Student: A tryptophan sits on a helix in the site we are aiming at, on a bacterial sodium-type flagellar motor component. The target sequence is: MAQPAATATASDGGLSPTSQPMTSTPTSGVDDSGNLQAVPLYRQDELLNWIEQGRHLQQVKQDRCQLTQDIEVRAEVMKVPAYQFLWGDMLAWGVCIKPNAELGVKFMWEAANQGLAPALEQLGRYYWKGTLVQKDLLKAETLMREAASLGFQRAQVEWVEMLLQGLGSPLDYEEAYHWLHSTVIGDKALHQKATSLLNRLGNRMPANAIARAKAMR

The starting minibinder, 64 residues long, is: MRRRRRVYTEEEFVAILKRRGYSDEDIAAALPNVKRISKGRYMDVAIAMFEWFAEQARRRRAAR

Modelled complex:
Amino acid sequence: MAQPAATATASDGGLSPTSQPMTSTPTSGVDDSGNLQAVPLYRQDELLNWIEQGRHLQQVKQDRCQLTQDIEVRAEVMKVPAYQFLWGDMLAWGVCIKPNAELGVKFMWEAANQGLAPALEQLGRYYWKGTLVQKDLLKAETLMREAASLGFQRAQVEWVEMLLQGLGSPLDYEEAYHWLHSTVIGDKALHQKATSLLNRLGNRMPANAIARAKAMR
Amino acid sequence: MRRRRRVYTEEEFVAILKRRGYSDEDIAAALPNVKRISKGRYMDVAIAMFEWFAEQARRRRAAR
Repeated sequence: MAQPAATATASDGGLSPTSQPMTSTPTSGVDDSGNLQAVPLYRQDELLNWIEQGRHLQQVKQDRCQLTQDIEVRAEVMKVPAYQFLWGDMLAWGVCIKPNAELGVKFMWEAANQGLAPALEQLGRYYWKGTLVQKDLLKAETLMREAASLGFQRAQVEWVEMLLQGLGSPLDYEEAYHWLHSTVIGDKALHQKATSLLNRLGNRMPANAIARAKAMR
Repeated sequence: MRRRRRVYTEEEFVAILKRRGYSDEDIAAALPNVKRISKGRYMDVAIAMFEWFAEQARRRRAAR
């Protein structure tokens, strides 16, 4: 079986310096009124932002696992895709709960099938690296292409990386070039990576294919 | 030539699975989950999802 979740850093994006948007700046344990709680439920838009940044598991731990049951209900009963992603990751890596990788992957599939691009990208990385599933580069490319098609910038970058490694088909180079060229990337490091990847992909393409990719709508 | 996403009917989807070598037992064990999750919209991603559920079911049978 694939390597343990603790080494599959794909769901961990590092520490956030100011990642607690539902609370002002309390540091721990005691709110401004002297009460020893309460952590508000995550809004779906802020949870999606943390998922895209890879900070969602860190946030749950920073909240000292207080929302575990609420997260479970929103994933299992209400079937909210962002919560299915979060719950699936918590299960896969044993965050706040006993690990259950099979059930965690099942919830990731549920989120992916509802069109959550980060879940497609996560499953794509799982098959790319053999994390929690048996490595399968054809499935990895298919899932990453799907996530990229939904506009997820990280997947668009990763899909071009896959293509440059000989995965997928050269018939997709023009489309991959178009998606990565057309997206506006604010993060400096990611932008530099995307520029390098576009240059390398373009070196494998005829000039008229590059021109078409830049002109696509 | 551009790839287009295909959406298969359930009959087409099952035929693809049988062509890939999945038995009636595999299909009975995994298809209900895929049908529920995909809401009957079978795309290439659903093939990968089916294969994962089928593998989990096979492992459970082998462990008995």

How does the binder meet that tryptophan?

Tutor: Its third helix lies across it, with binder A48, M49 and W52 all touching the tryptophan, target W109. Every structure and outcome here is a computed prediction, unconfirmed by experiment. Each variant is built on the best design so far and compared with it.

Student: What does A48V do in the binder's third helix?

Tutor: It is predicted to be strongly advantageous. Alanine touches target W109 and K139, and valine keeps both while also reaching Y127 and T142. Its extra methyl groups probably fill space that alanine leaves empty. This variant becomes the best design so far, so V48 is carried forward.

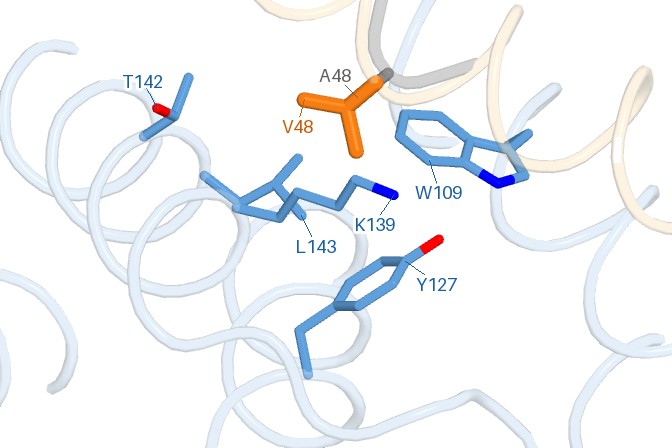
Binder mutation A48V, with the old side chain in gray, the new one in orange, and target W109, Y127, K139, T142 and L143 in blue. Dashes in these pictures mark polar contacts in a single prediction; the text follows the consensus of the predictions, so the two can differ.

Student: And M49W, next door?

Tutor: That mutation is predicted to be very damaging. In the best design so far, methionine rests against target W109 and N113. With tryptophan, the binder has no reliable placement, so there are no new contacts to read. A rigid double ring may be unable to fit where a flexible chain does.

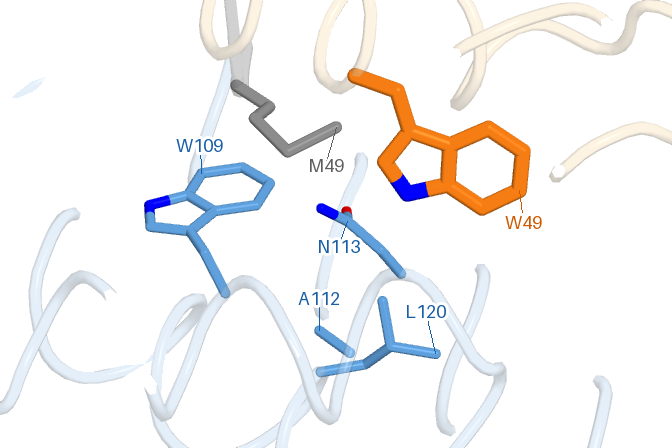
M49W on the binder, beside target W109, A112, N113 and L120.

Student: What about W52I, further along the helix?

Tutor: It is predicted to be severely harmful. Binder W52 spreads over target E102, V105, K106 and W109, whereas the isoleucine variant cannot be positioned with any certainty. Isoleucine is also hydrophobic, but it is probably too small to cover the same surface.

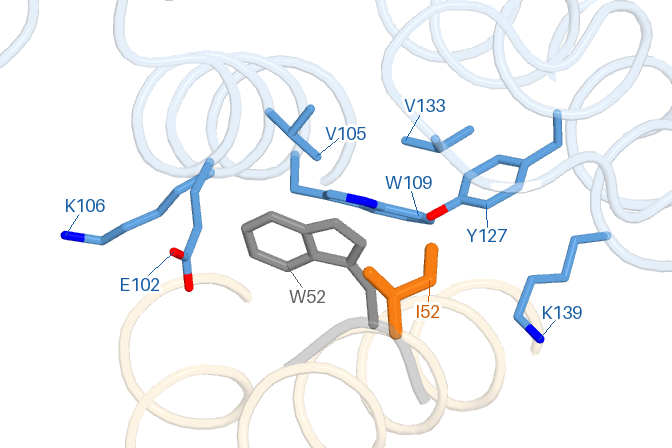
W52I on the binder, among target residues including E102, V105, K106 and W109.

Student: How does K39R, in a binder loop, fare?

Tutor: It is predicted to be tolerated, with essentially no change. Lysine has no consistent partner on the target, and arginine only grazes target Q114. Exchanging positive side chains at the edge of the interface seems to matter little, and K39 stays.

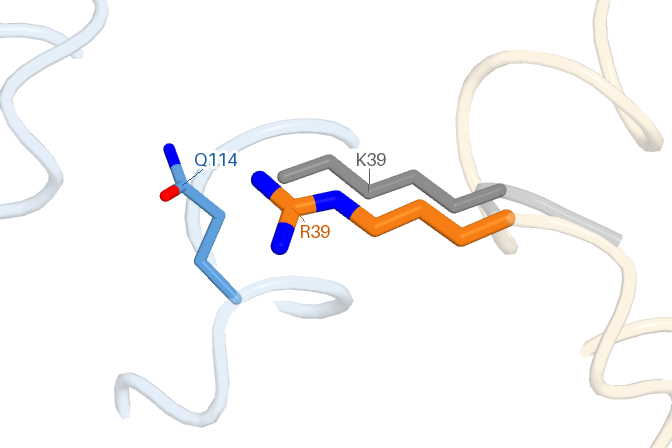
K39R on the binder, near target Q114.

Student: What happens with W52F?

Tutor: Phenylalanine is predicted to be harmful. It keeps the tryptophan's contacts with target E102, V105 and W109 and adds V133, but loses K106. The loss is milder than with isoleucine, which suggests that this smaller ring does part of the tryptophan's job.

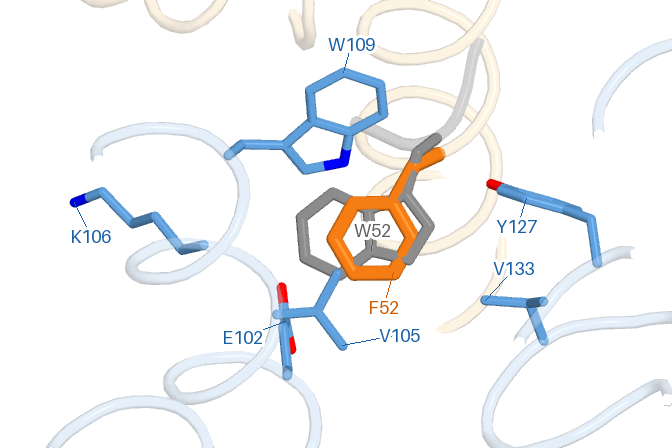
W52F on the binder, with target E102, V105, K106, W109, Y127 and V133.

Student: And V45H, earlier in the third helix?

Tutor: It is predicted to be harmless, though no better. Valine lies against target L143 and E146. Histidine instead touches W109, L120 and E146, with hydrogen bonds to N113 and E146 and a backbone hydrogen bond to E146. Meanwhile, binder I37 gains a backbone hydrogen bond to target N113, and binder M49 loses touch with that residue. The gains and losses may cancel, especially as polar groups must shed water to pair up. V45 remains.

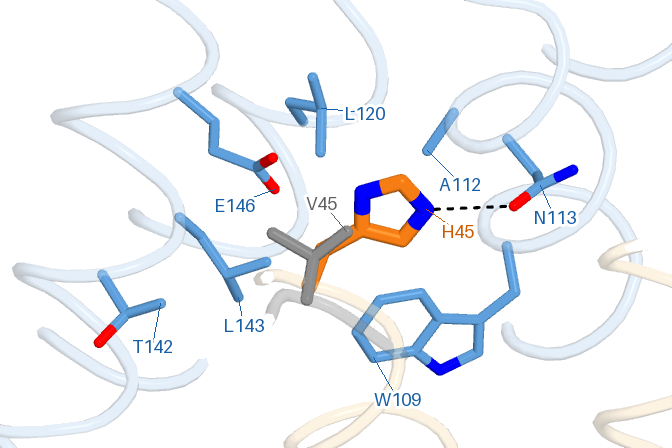
V45H on the binder, among target residues including W109, N113, L120, L143 and E146.

Student: What does M49V do?

Tutor: This one is predicted to be damaging. Valine still touches target W109 and N113, but the binder shifts. Binder N33 gains a backbone hydrogen bond to target N113, binder V45 trades target L143 for T142, binder V48 trades target Y127 for L143, and binder I37 leaves target E110. The shorter, branched side chain may force a less favorable seating of the whole binder.

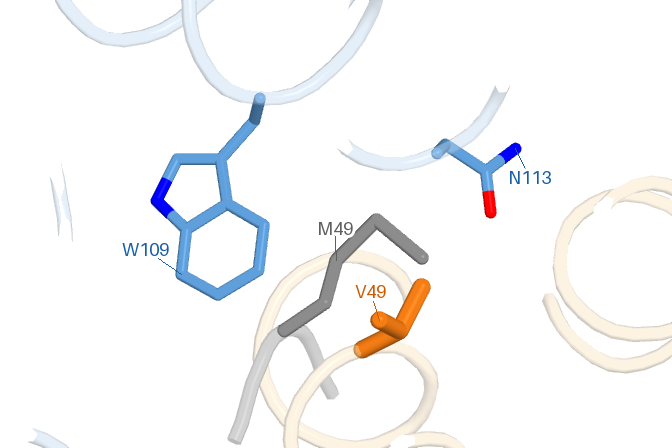
M49V on the binder, against target W109 and N113.

Student: How about W52Y?

Tutor: Tyrosine is predicted to be highly damaging. It touches target V105 and V133 but gives up the tryptophan's contacts with E102, K106 and W109. A backbone hydrogen bond gained between binder I37 and target N113 does not make up the difference. Since phenylalanine fares less badly, the added hydroxyl may be steering the ring away from target W109.

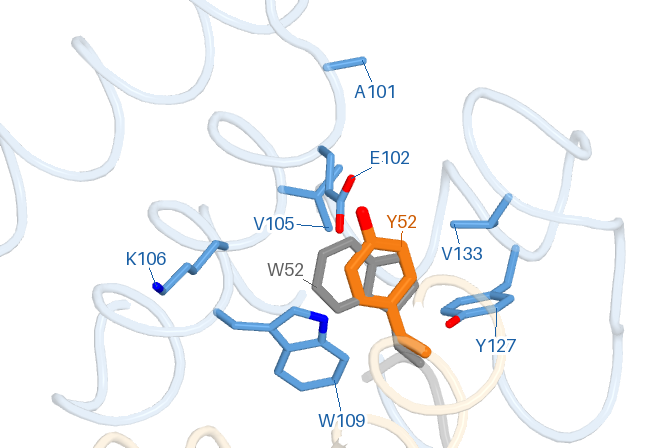
W52Y on the binder, among target residues including E102, V105, K106, W109 and V133.

Student: What is the effect of V48W?

Tutor: It is predicted to be very harmful. Valine nestles among target W109, Y127, K139 and T142, while tryptophan leaves the complex without a dependable arrangement. Taken with alanine, this suggests a pocket of limited size, which alanine underfills and tryptophan overflows.

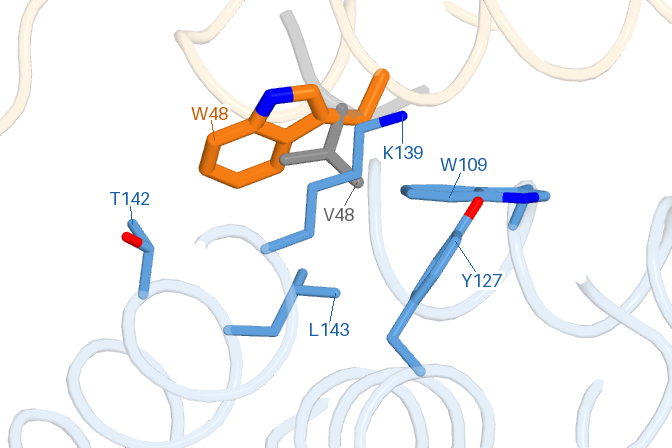
V48W on the binder, with target W109, Y127, K139, T142 and L143.

Student: And W52K?

Tutor: Lysine is predicted to be severely damaging. No trustworthy placement emerges to compare with the tryptophan's hold on target E102, V105, K106 and W109. Lysine could in principle pair with E102, but it offers no broad flat face, and its charge might sit badly near target K106.

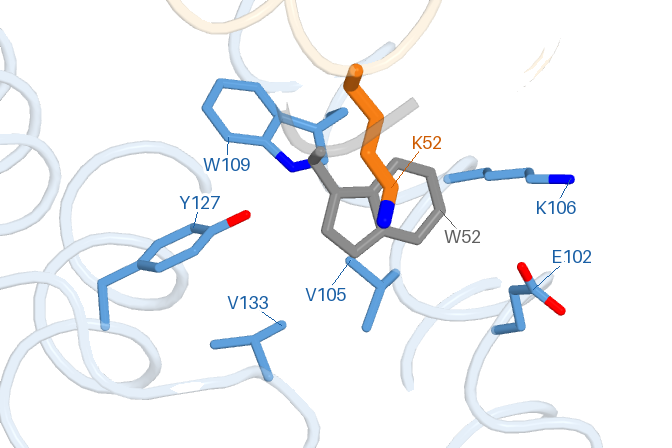
W52K on the binder, beside target E102, V105, K106, W109, Y127 and V133.

Student: What about M49L?

Tutor: It is predicted to be strongly harmful. Leucine keeps methionine's contact with target W109 but loses N113, and binder F53 comes away from target K106. The two side chains are similar in size and hydrophobicity, so shape is the likely difference: leucine forks where methionine continues as a slender chain.

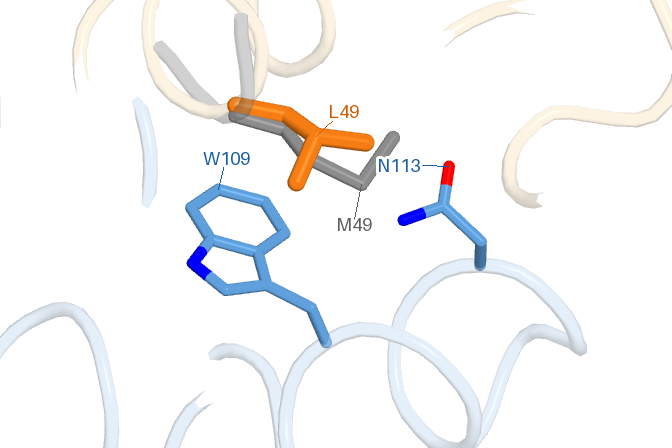
M49L on the binder, next to target W109 and N113.

Student: How does A46V, also in the third helix, turn out?

Tutor: That mutation is predicted to be helpful. Alanine makes no lasting contact with the target, and valine just brushes target N113, while binder V45 gains contact with target T142. The direct contact is too light to explain much, so a subtle settling of the helix may contribute. The best design so far now carries A46V and A48V.

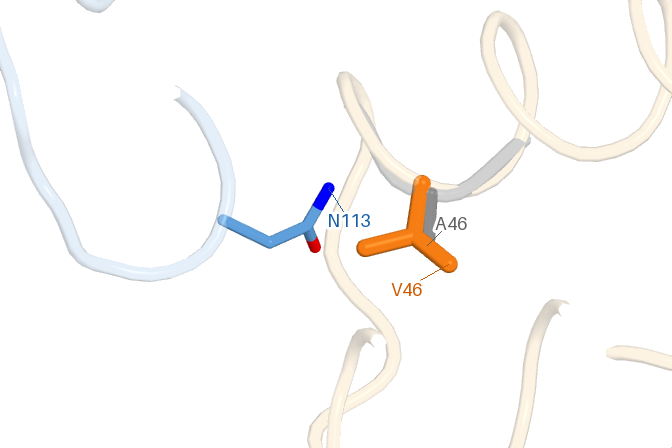
A46V on the binder, near target N113.

Student: What does Q56R do, toward the end of that helix?

Tutor: It is predicted to be tolerated, leaving things about level. Glutamine and arginine both lie against target E102, and arginine forms no salt bridge despite the opposite charges. With no new interaction evident, the even result is reasonable, and Q56 is kept.

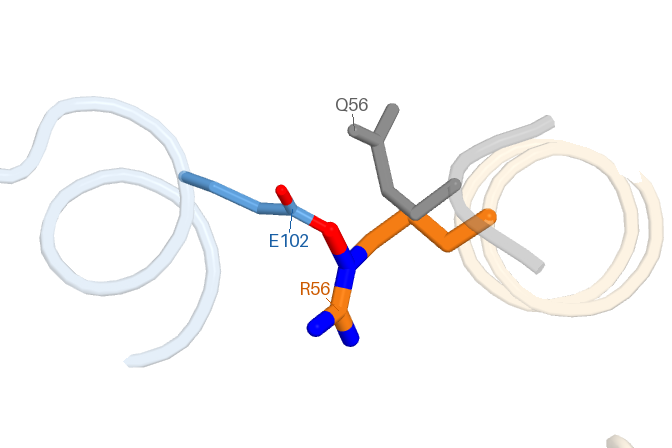
Q56R on the binder, beside target E102.

Student: And M49Y?

Tutor: It is predicted to be very damaging. Like methionine, tyrosine touches target W109 and N113. Binder V48 gains target L143, binder I37 loses target E110, and binder R36 moves away from the like charges of target K79 and K106. Some of that looks favorable, so the contacts do not explain so large a loss.

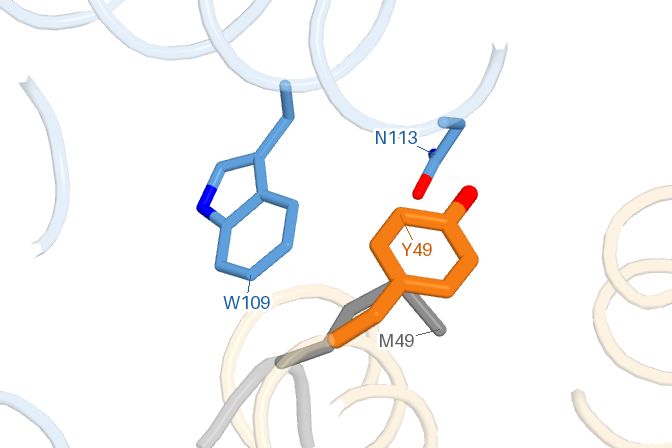
M49Y on the binder, with target W109 and N113.

Student: What about R2S, in the loop at the binder's N-terminus?

Tutor: Serine is predicted to be harmless there, making no real difference. Arginine has no regular target contact, and serine only skims target E175. The position appears peripheral, and R2 stays.

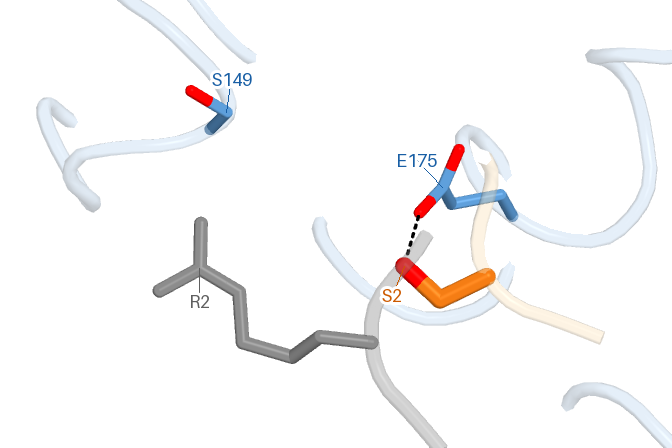
R2S on the binder, with target S149 and E175.

Student: How does E51L, in the third helix, fare?

Tutor: It is predicted to be highly harmful. Glutamate both lies against target K139 and forms a salt bridge with it. Leucine keeps the packing but cannot pair with the charge, so the lost salt bridge is the likely cause.

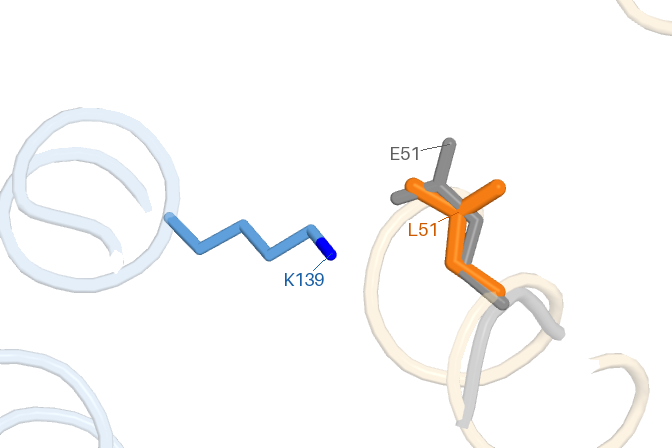
E51L on the binder, facing target K139.

Student: Which design comes out best overall?

Tutor: The one carrying A46V and A48V. Together they are predicted to be strongly advantageous over the start, and the interface is modelled with confidence. Its sequence is: MRRRRRVYTEEEFVAILKRRGYSDEDIAAALPNVKRISKGRYMDVVIVMFEWFAEQARRRRAAR

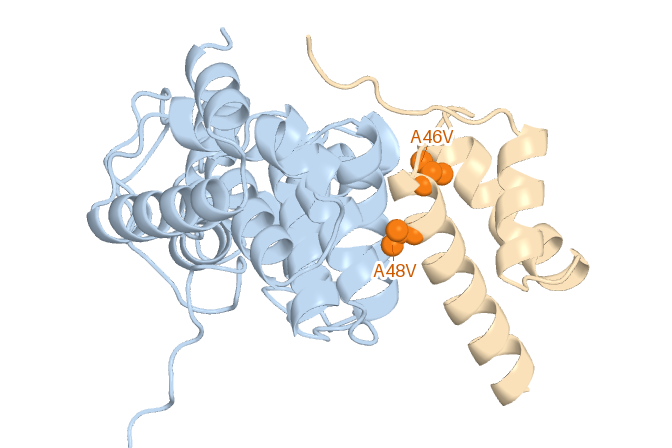
The whole final complex, with the target in pale blue, the binder in pale orange, and the side chains from A46V and A48V as orange spheres.

Student: So what does this target want from a binder?

Tutor: The predictions favor a helix fitted closely around target W109, with binder positions 48, 49, 51 and 52 carrying the interface. They favor a compact valine at 48, a flexible, unbranched methionine at 49, a glutamate at 51 to pair with target K139, and a broad tryptophan at 52. Valine is preferred to alanine at 46, while 45 accepts valine or histidine.

Around that core, binder R3, R5, D44 and R60 form modelled salt bridges with target D172, E146, R145 and E102, respectively, though no variant tests their worth. The mutations at binder positions 2, 39 and 56 make little difference.

The predictions argue against overfilling 48, trading the charge at 51 for a hydrophobic side chain, shrinking or charging 52, and putting branched or aromatic side chains at 49. Close to target W109, hydrophobicity alone appears insufficient, and the shape has to match too.